# Minibinder design review: TscT

The target is TscT, a type II toxin-antitoxin system toxin from Bacillales.

Target sequence: MNFEQRNILCDLEVIKDKLDDLFTTHVWHGDDVFKKHRLETREEHILYSASYLENRIQHEQHAELLRVYIEELDKLLTKFREEDKKETLSAPTKVTDNEDLKNINLLKG

Starting minibinder, 77 residues: MAARYRELRANRGNLTRAEKVMFTALMYVDRGEKYRAQGGRPKARKFYRQAIQMLRIIGDDEHARELEREVEALRAA

Here is the predicted structure of the unmutated complex.
Amino acid sequence: MNFEQRNILCDLEVIKDKLDDLFTTHVWHGDDVFKKHRLETREEHILYSASYLENRIQHEQHAELLRVYIEELDKLLTKFREEDKKETLSAPTKVTDNEDLKNINLLKG
Amino acid sequence: MAARYRELRANRGNLTRAEKVMFTALMYVDRGEKYRAQGGRPKARKFYRQAIQMLRIIGDDEHARELEREVEALRAA
């Protein structure tokens, strides 16, 4: 695995952390809004209805974040596969017995 | 705000309600900054506006005003 692929793995870990954050805030929002199995009192119904716009906005923002993180994940995976293809095509044979003539570690990108 | 975001993430199991709101606001600011850097001004403004609302809920009017200036700059540019 080359240096660029290792950098991509670090970037994937960042996306995983962002997905953890998104999931965490999603659970917190659910805990705050959906405290019980169903709304039972008139007061509970009034409060839920009063919160509709805010809850819709938060739902939409979380969906947008999820879409973005999936797109970033796909982009990073595509870059990783392309780097793996370059590594295979650019250096198909490791030089173990003739290191003085060629050094595969000096490959140009 | 990036340092505060990392600090809150490290303590996720022990956050107060105000800190949970701050964490969510900072997540939105981070996304808004990414969109702003890419030239995605309408989406940057949307995330900043939601963060502003959350900052006002916890009484952080100073950072809310700072973000409001950012939103106005995005509209003018």
């Amino acid at each position: 695995m080359n240096f660029e692929q290792r950098n991509i793995l670090c970037d994937l870990e960042v996306i995983k952390d962002k997905l953890d954050d998104l999931f965490t805030t999603h659970v917190w929002h659910g805990d705050d809004v959906f405290k019980k199995h169903r709304l039972e009192t008139r007061e509970e119904h009034i409060l839920y209805s009063a919160s509709y716009l805010e809850n819709r906005i938060q739902h939409e923002q979380h969906a947008e974040l999820l879409r973005v993180y999936i797109e970033e994940l796909d982009k990073l995976l595509t870059k990783f596969r392309e780097e793996d293809k370059k590594e295979t095509l650019s250096a198909p044979t490791k030089v173990t017995d003739n290191e003085d003539l060629k050094n595969i570690n000096l490959l140009k990108g | 705000m990036a340092a505060r975001y990392r600090e809150l993430r490290a303590n996720r199991g022990n956050l107060t309600r105000a800190e949970k709101v701050m964490f969510t606001a900072l997540m939105y600011v981070d996304r808004g900054e990414k969109y702003r850097a890419q030239g995605g001004r309408p989406k940057a403004r949307k995330f900043y506006r939601q963060a502003i609302q959350m900052l006002r809920i916890i009484g952080d009017d100073e950072h809310a005003r700072e973000l409001e200036r950012e939103v106005e700059a995005l509209r003018a540019a």

All structures and binding effects described here are computed predictions, not experimental measurements.

## 1. M54→L

In the presence of M54→L, predicted binding appears essentially unaffected. On binder helix 3, methionine only grazes target Q58, whereas leucine rests against Q58 and Q61. Elsewhere, binder F23, T24 and M27 lose their packing against target T25, which may offset that gain. The starting design remains the baseline.

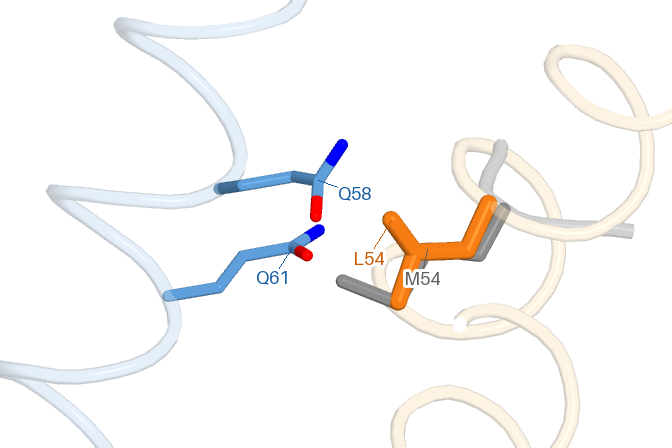
M54→L beside target Q58 and Q61, with the old binder laid onto the new pose, the old side chain gray, the new one orange and target residues blue. These views use one predicted model apiece and draw its polar contacts as dashes; the text goes by what most predictions agree on, which may be fewer bonds.

## 2. L15→P

For the L15→P variant, the predicted verdict is an improved binder. Both residues lie against target W28 from the loop before binder helix 2. The pose shifts, however, and binder K20 gains a salt bridge to target D32 while binder M27 reaches target Y69. Proline may help by stiffening the loop. This variant becomes the baseline.

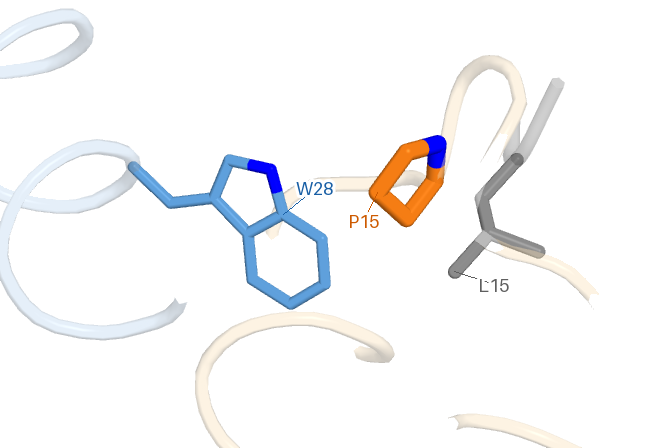
L15→P beside target W28.

## 3. Y35→I

Variant Y35→I shows a loss in predicted affinity. In the baseline, this helix 2 tyrosine just brushes target V68, and isoleucine holds no lasting contact. So faint an interaction does not readily explain the loss. Y35 stays.

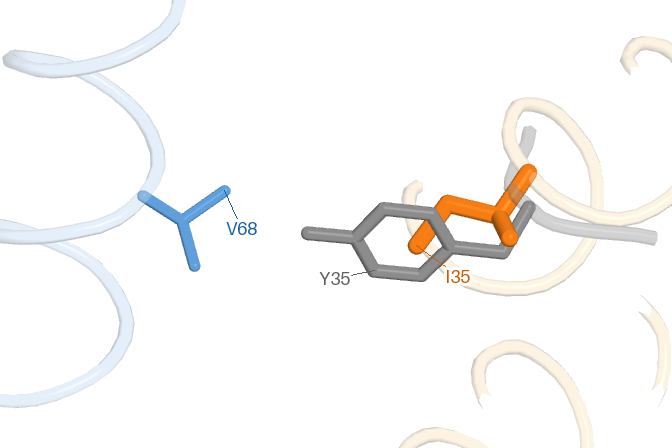
Y35→I with target V68.

## 4. F47→I

With F47→I, modelled binding appears greatly diminished. Phenylalanine on binder helix 3 sits against target V68, while isoleucine only skims target E64. The shorter, branched side chain probably cannot reach the hydrophobic surface that the ring covers. F47 stays.

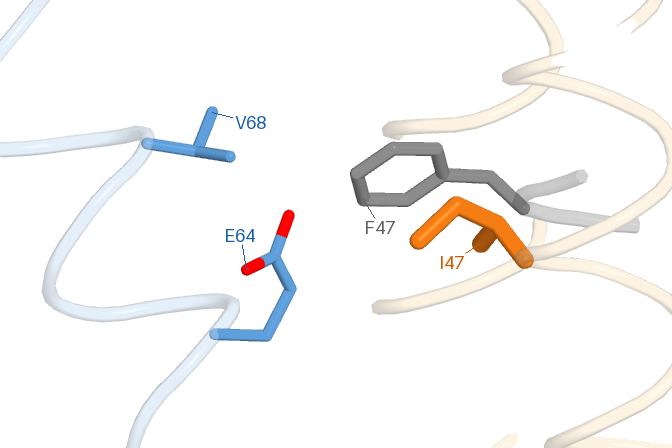
F47→I with target E64 and V68.

## 5. F23→H

The computed verdict on F23→H is an impaired binder. Histidine keeps this helix 2 position's contacts with target D21 and W28, but binder Y5 and R9 lose their hydrogen bond and salt bridge to target D21. A more polar ring may disturb that network, and new contacts with target E64 and E72 do not appear to compensate. The swap is dropped.

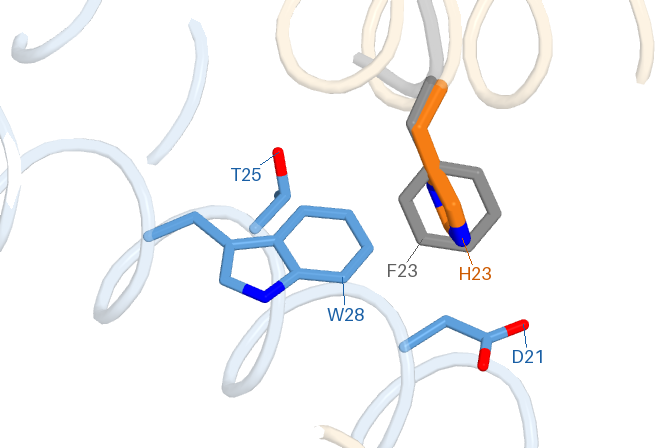
F23→H among target D21, T25 and W28.

## 6. F23→I

Variant F23→I, modelled against the target, shows a large loss in affinity. Isoleucine still meets target W28 but gives up phenylalanine's contact with D21, although binder R12 adds packing against target T24 and W28. Histidine's milder loss suggests that a flat ring matters here. The baseline keeps F23.

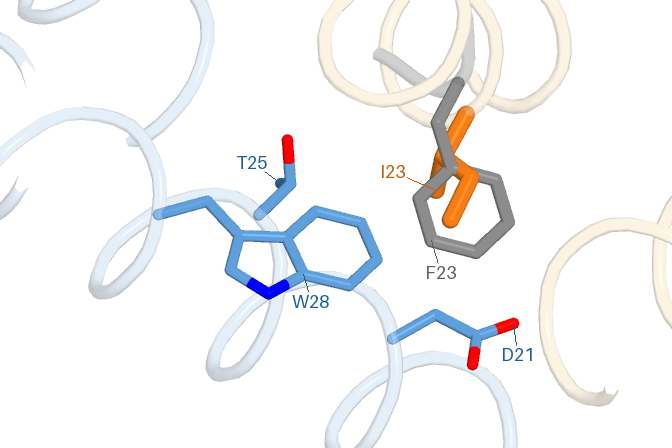
F23→I among target D21, T25 and W28.

## 7. R17→S

With R17→S, predicted binding appears about the same. Arginine, early in binder helix 2, makes only glancing contact with target D32, and serine forms a hydrogen bond to it. That bond may be worth little because it competes with water. The swap is not carried forward.

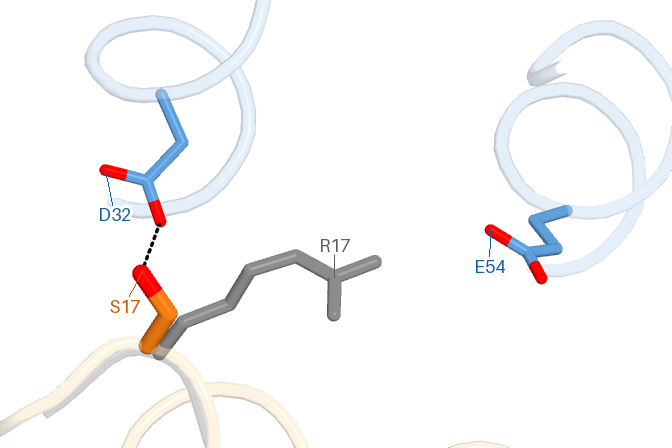
R17→S with target D32 and E54.

## 8. M27→D

For M27→D, the predicted verdict is a severely impaired binder. Methionine on binder helix 2 nestles among target D21, L22, L65 and Y69. The aspartate variant cannot be placed reliably, so its contacts are unknown. A likely cause is the cost of burying a negative charge beside two leucines and another aspartate. M27 stays.

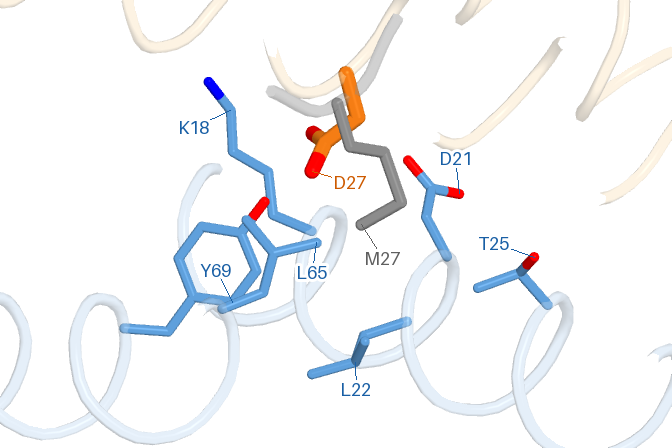
M27→D laid onto the earlier design's pose, with target residues including D21, L22, L65 and Y69.

## 9. M27→W

Variant M27→W shows a steep loss in computed affinity. Methionine's fit among target D21, L22, L65 and Y69 again gives way to an uncertain binding arrangement. Tryptophan is largely hydrophobic, so its bulk and rigidity are the more plausible problem. The baseline is unchanged.

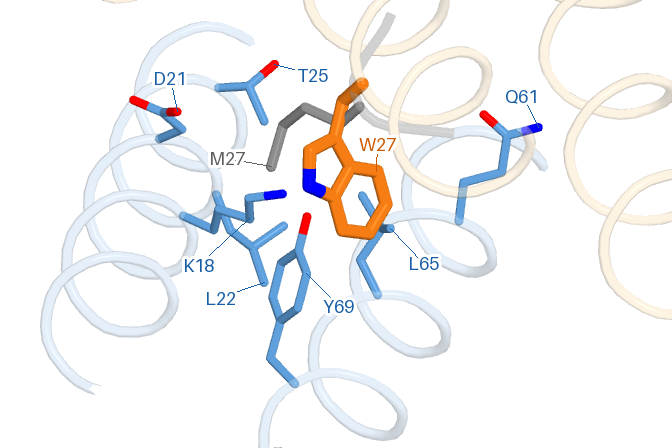
M27→W laid onto the earlier design's pose, with target residues including D21, L22, Q61, L65 and Y69.

## 10. K20→M

In the presence of K20→M, modelled binding appears diminished. Methionine lies along target W28 and D32 as the helix 2 lysine does, but cannot form the salt bridge to D32. Since the packing survives, the missing charge probably accounts for the loss. K20 stays.

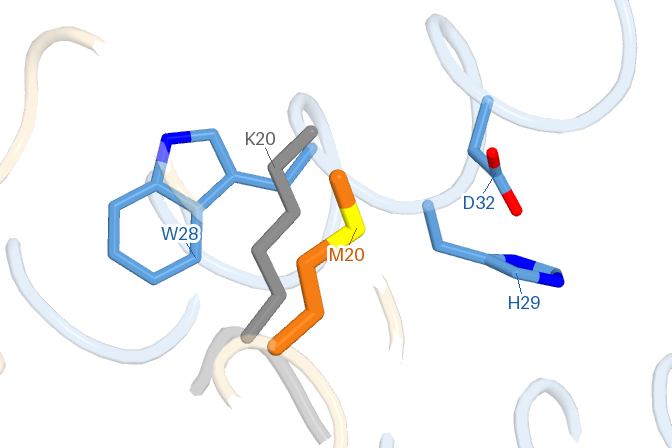
K20→M beside target W28, H29 and D32.

## 11. K46→H

The predicted verdict on K46→H is an improved binder. Lysine on binder helix 3 scarcely reaches target E64, whereas histidine both rests against it and forms a hydrogen bond. Binder Y28 gains a hydrogen bond to the same glutamate. A compact ring may hold this polar cluster together better than a flexible lysine. The baseline now carries P15 and H46.

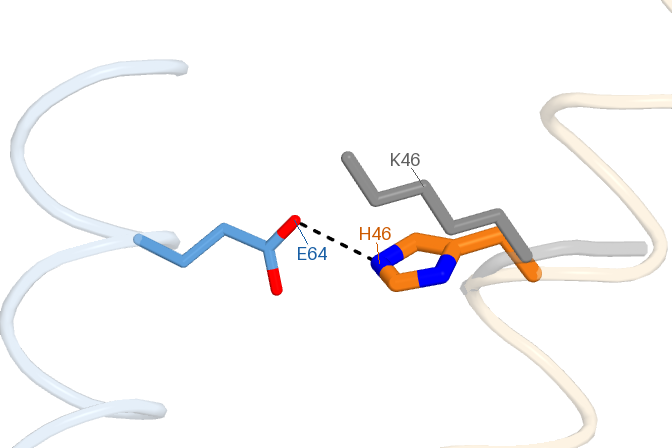
K46→H beside target E64.

## 12. F23→N

Variant F23→N brings a large loss in predicted affinity. Asparagine keeps contact with target W28 and replaces phenylalanine's packing against target D21 with hydrogen bonds to D21 and T25. Binder T24 loses its own bond to target T25, and binder M27 leaves target Y69. Polar bonds seem a poor substitute for the ring, so F23 stays.

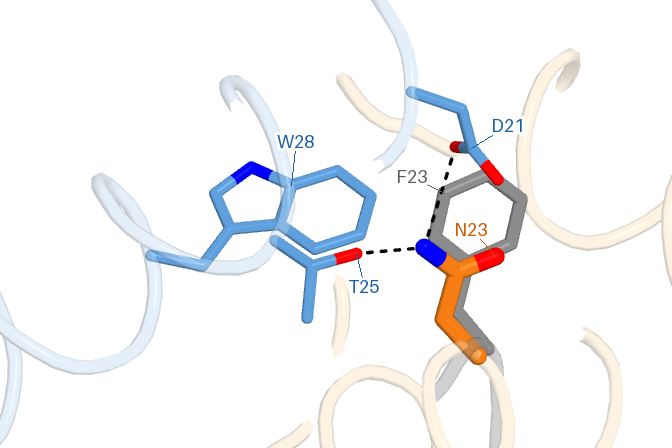
F23→N among target D21, T25 and W28.

## 13. K34→M

With K34→M, computed binding appears essentially unaffected. The helix 2 lysine forms a salt bridge with target E72, while methionine has no persistent partner. The bridge may be dispensable because binder R31 also pairs with that glutamate. The baseline keeps K34.

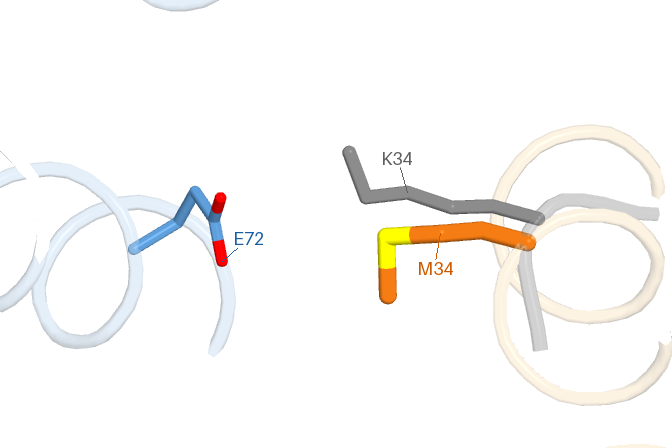
K34→M with target E72.

## 14. R31→E

For R31→E, the modelled verdict is a roughly equivalent binder. Arginine on binder helix 2 lies against target V68 and pairs with E72. Glutamate instead lies against target Y69 and pairs with K18. With both charges within reach, one salt bridge apparently replaces the other. The swap is not adopted.

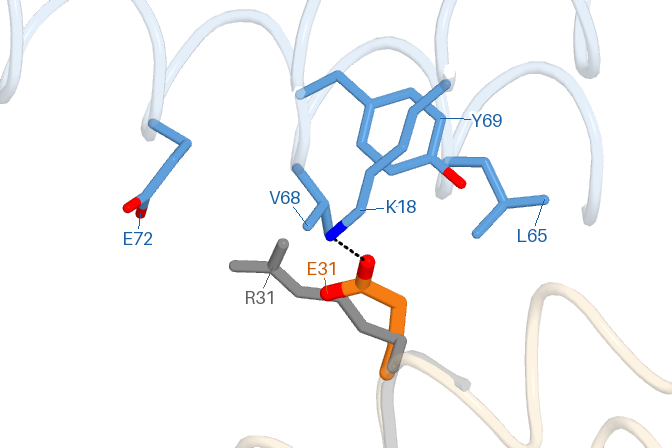
R31→E among target K18, L65, V68, Y69 and E72.

## 15. T24→Y

Variant T24→Y shows a large loss in modelled affinity. Threonine on binder helix 2 forms a hydrogen bond with target T25. Tyrosine spreads across target T25, Q58, Q61 and H62 and bonds to the H62 backbone. Meanwhile, binder Y5 and K20 lose packing against target D21 and D32, respectively, suggesting that the large ring displaces other parts of the interface. The threonine stays.

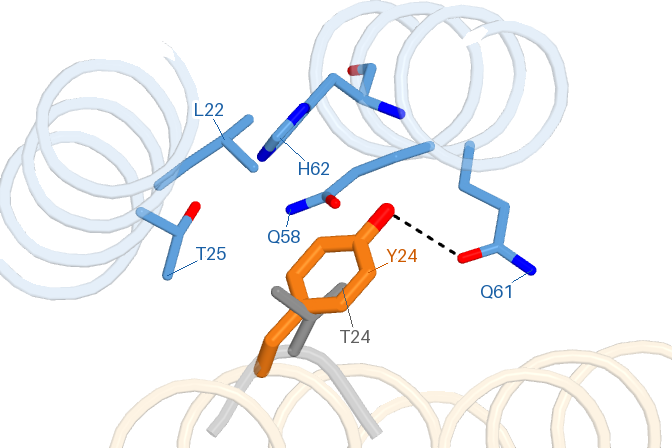
T24→Y among target L22, T25, Q58, Q61 and H62.

## 16. I57→Y

In the presence of I57→Y, predicted binding appears little changed. Isoleucine on binder helix 3 leans on target E54, while tyrosine only brushes target L53. The lost contact seems to contribute little. The baseline keeps isoleucine.

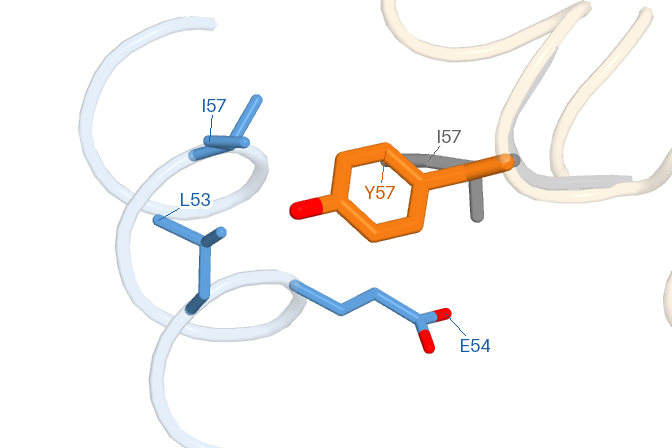
Binder I57→Y with target L53, E54 and I57.

## 17. M27→L

The computed verdict on M27→L is a roughly equivalent binder. Leucine retains methionine's contacts with target D21, L22 and L65, though not Y69. Set beside aspartate and tryptophan, this points to a site that accepts a medium-sized hydrophobic side chain. M27 remains in the baseline.

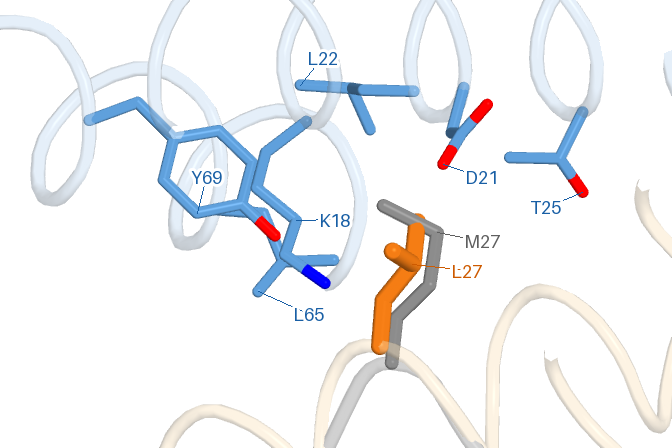
M27→L among target K18, D21, L22, T25, L65 and Y69.

## 18. M54→L

Variant M54→L, now made alongside P15 and H46, shows a gain in predicted affinity. Methionine sits against target I57 and Q58, and leucine moves that contact to Q58 and Q61. Leucine has the same partners in variant 1, where it is neutral, so those contacts alone do not explain the gain. The difference may be that nothing is lost elsewhere this time. The swap joins the baseline.

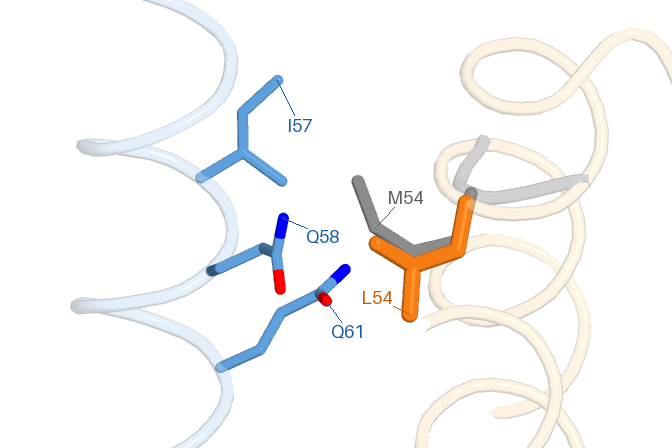
M54→L beside target I57, Q58 and Q61.

## The best design

The best design combines L15→P, K46→H and M54→L. It is predicted to bind far better than the start, and its interface is modelled with confidence.

Final sequence: MAARYRELRANRGNPTRAEKVMFTALMYVDRGEKYRAQGGRPKARHFYRQAIQLLRIIGDDEHARELEREVEALRAA

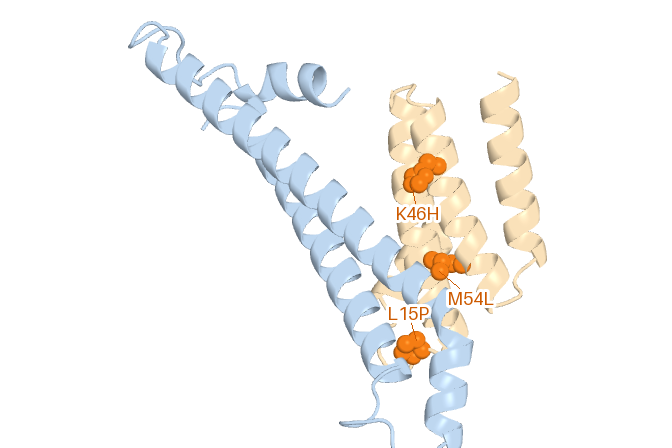
The final complex, with the target pale blue, the binder pale orange and the side chains that differ from the start as orange spheres.

## What TscT wants from a binder

The predictions favor a closely fitted core on binder helix 2. Position 23 prefers phenylalanine against target D21 and W28. Position 24 suits a small threonine bonded to target T25. Position 27 takes methionine or leucine against target L22 and L65, and position 20 favors a lysine that can pair with target D32.

On binder helix 3, the favored residues are phenylalanine at 47 against target V68, histidine at 46 bonded to target E64, and leucine at 54 against target Q58 and Q61. In the binder loop, proline at 15 is preferred beside target W28. Leucine at 54 helps only on the later baseline, so a neutral swap can deserve another look after the pose changes.

Binder positions 17, 31, 34 and 57 each tolerate the one swap tried. The predictions argue against an acidic or very bulky residue at 27, a large ring at 24, losing the charge at 20, and replacing the aromatic residues at 23, 35 or 47. Extra contacts at a swapped position do not ensure stronger predicted binding when the surrounding interface loses its own.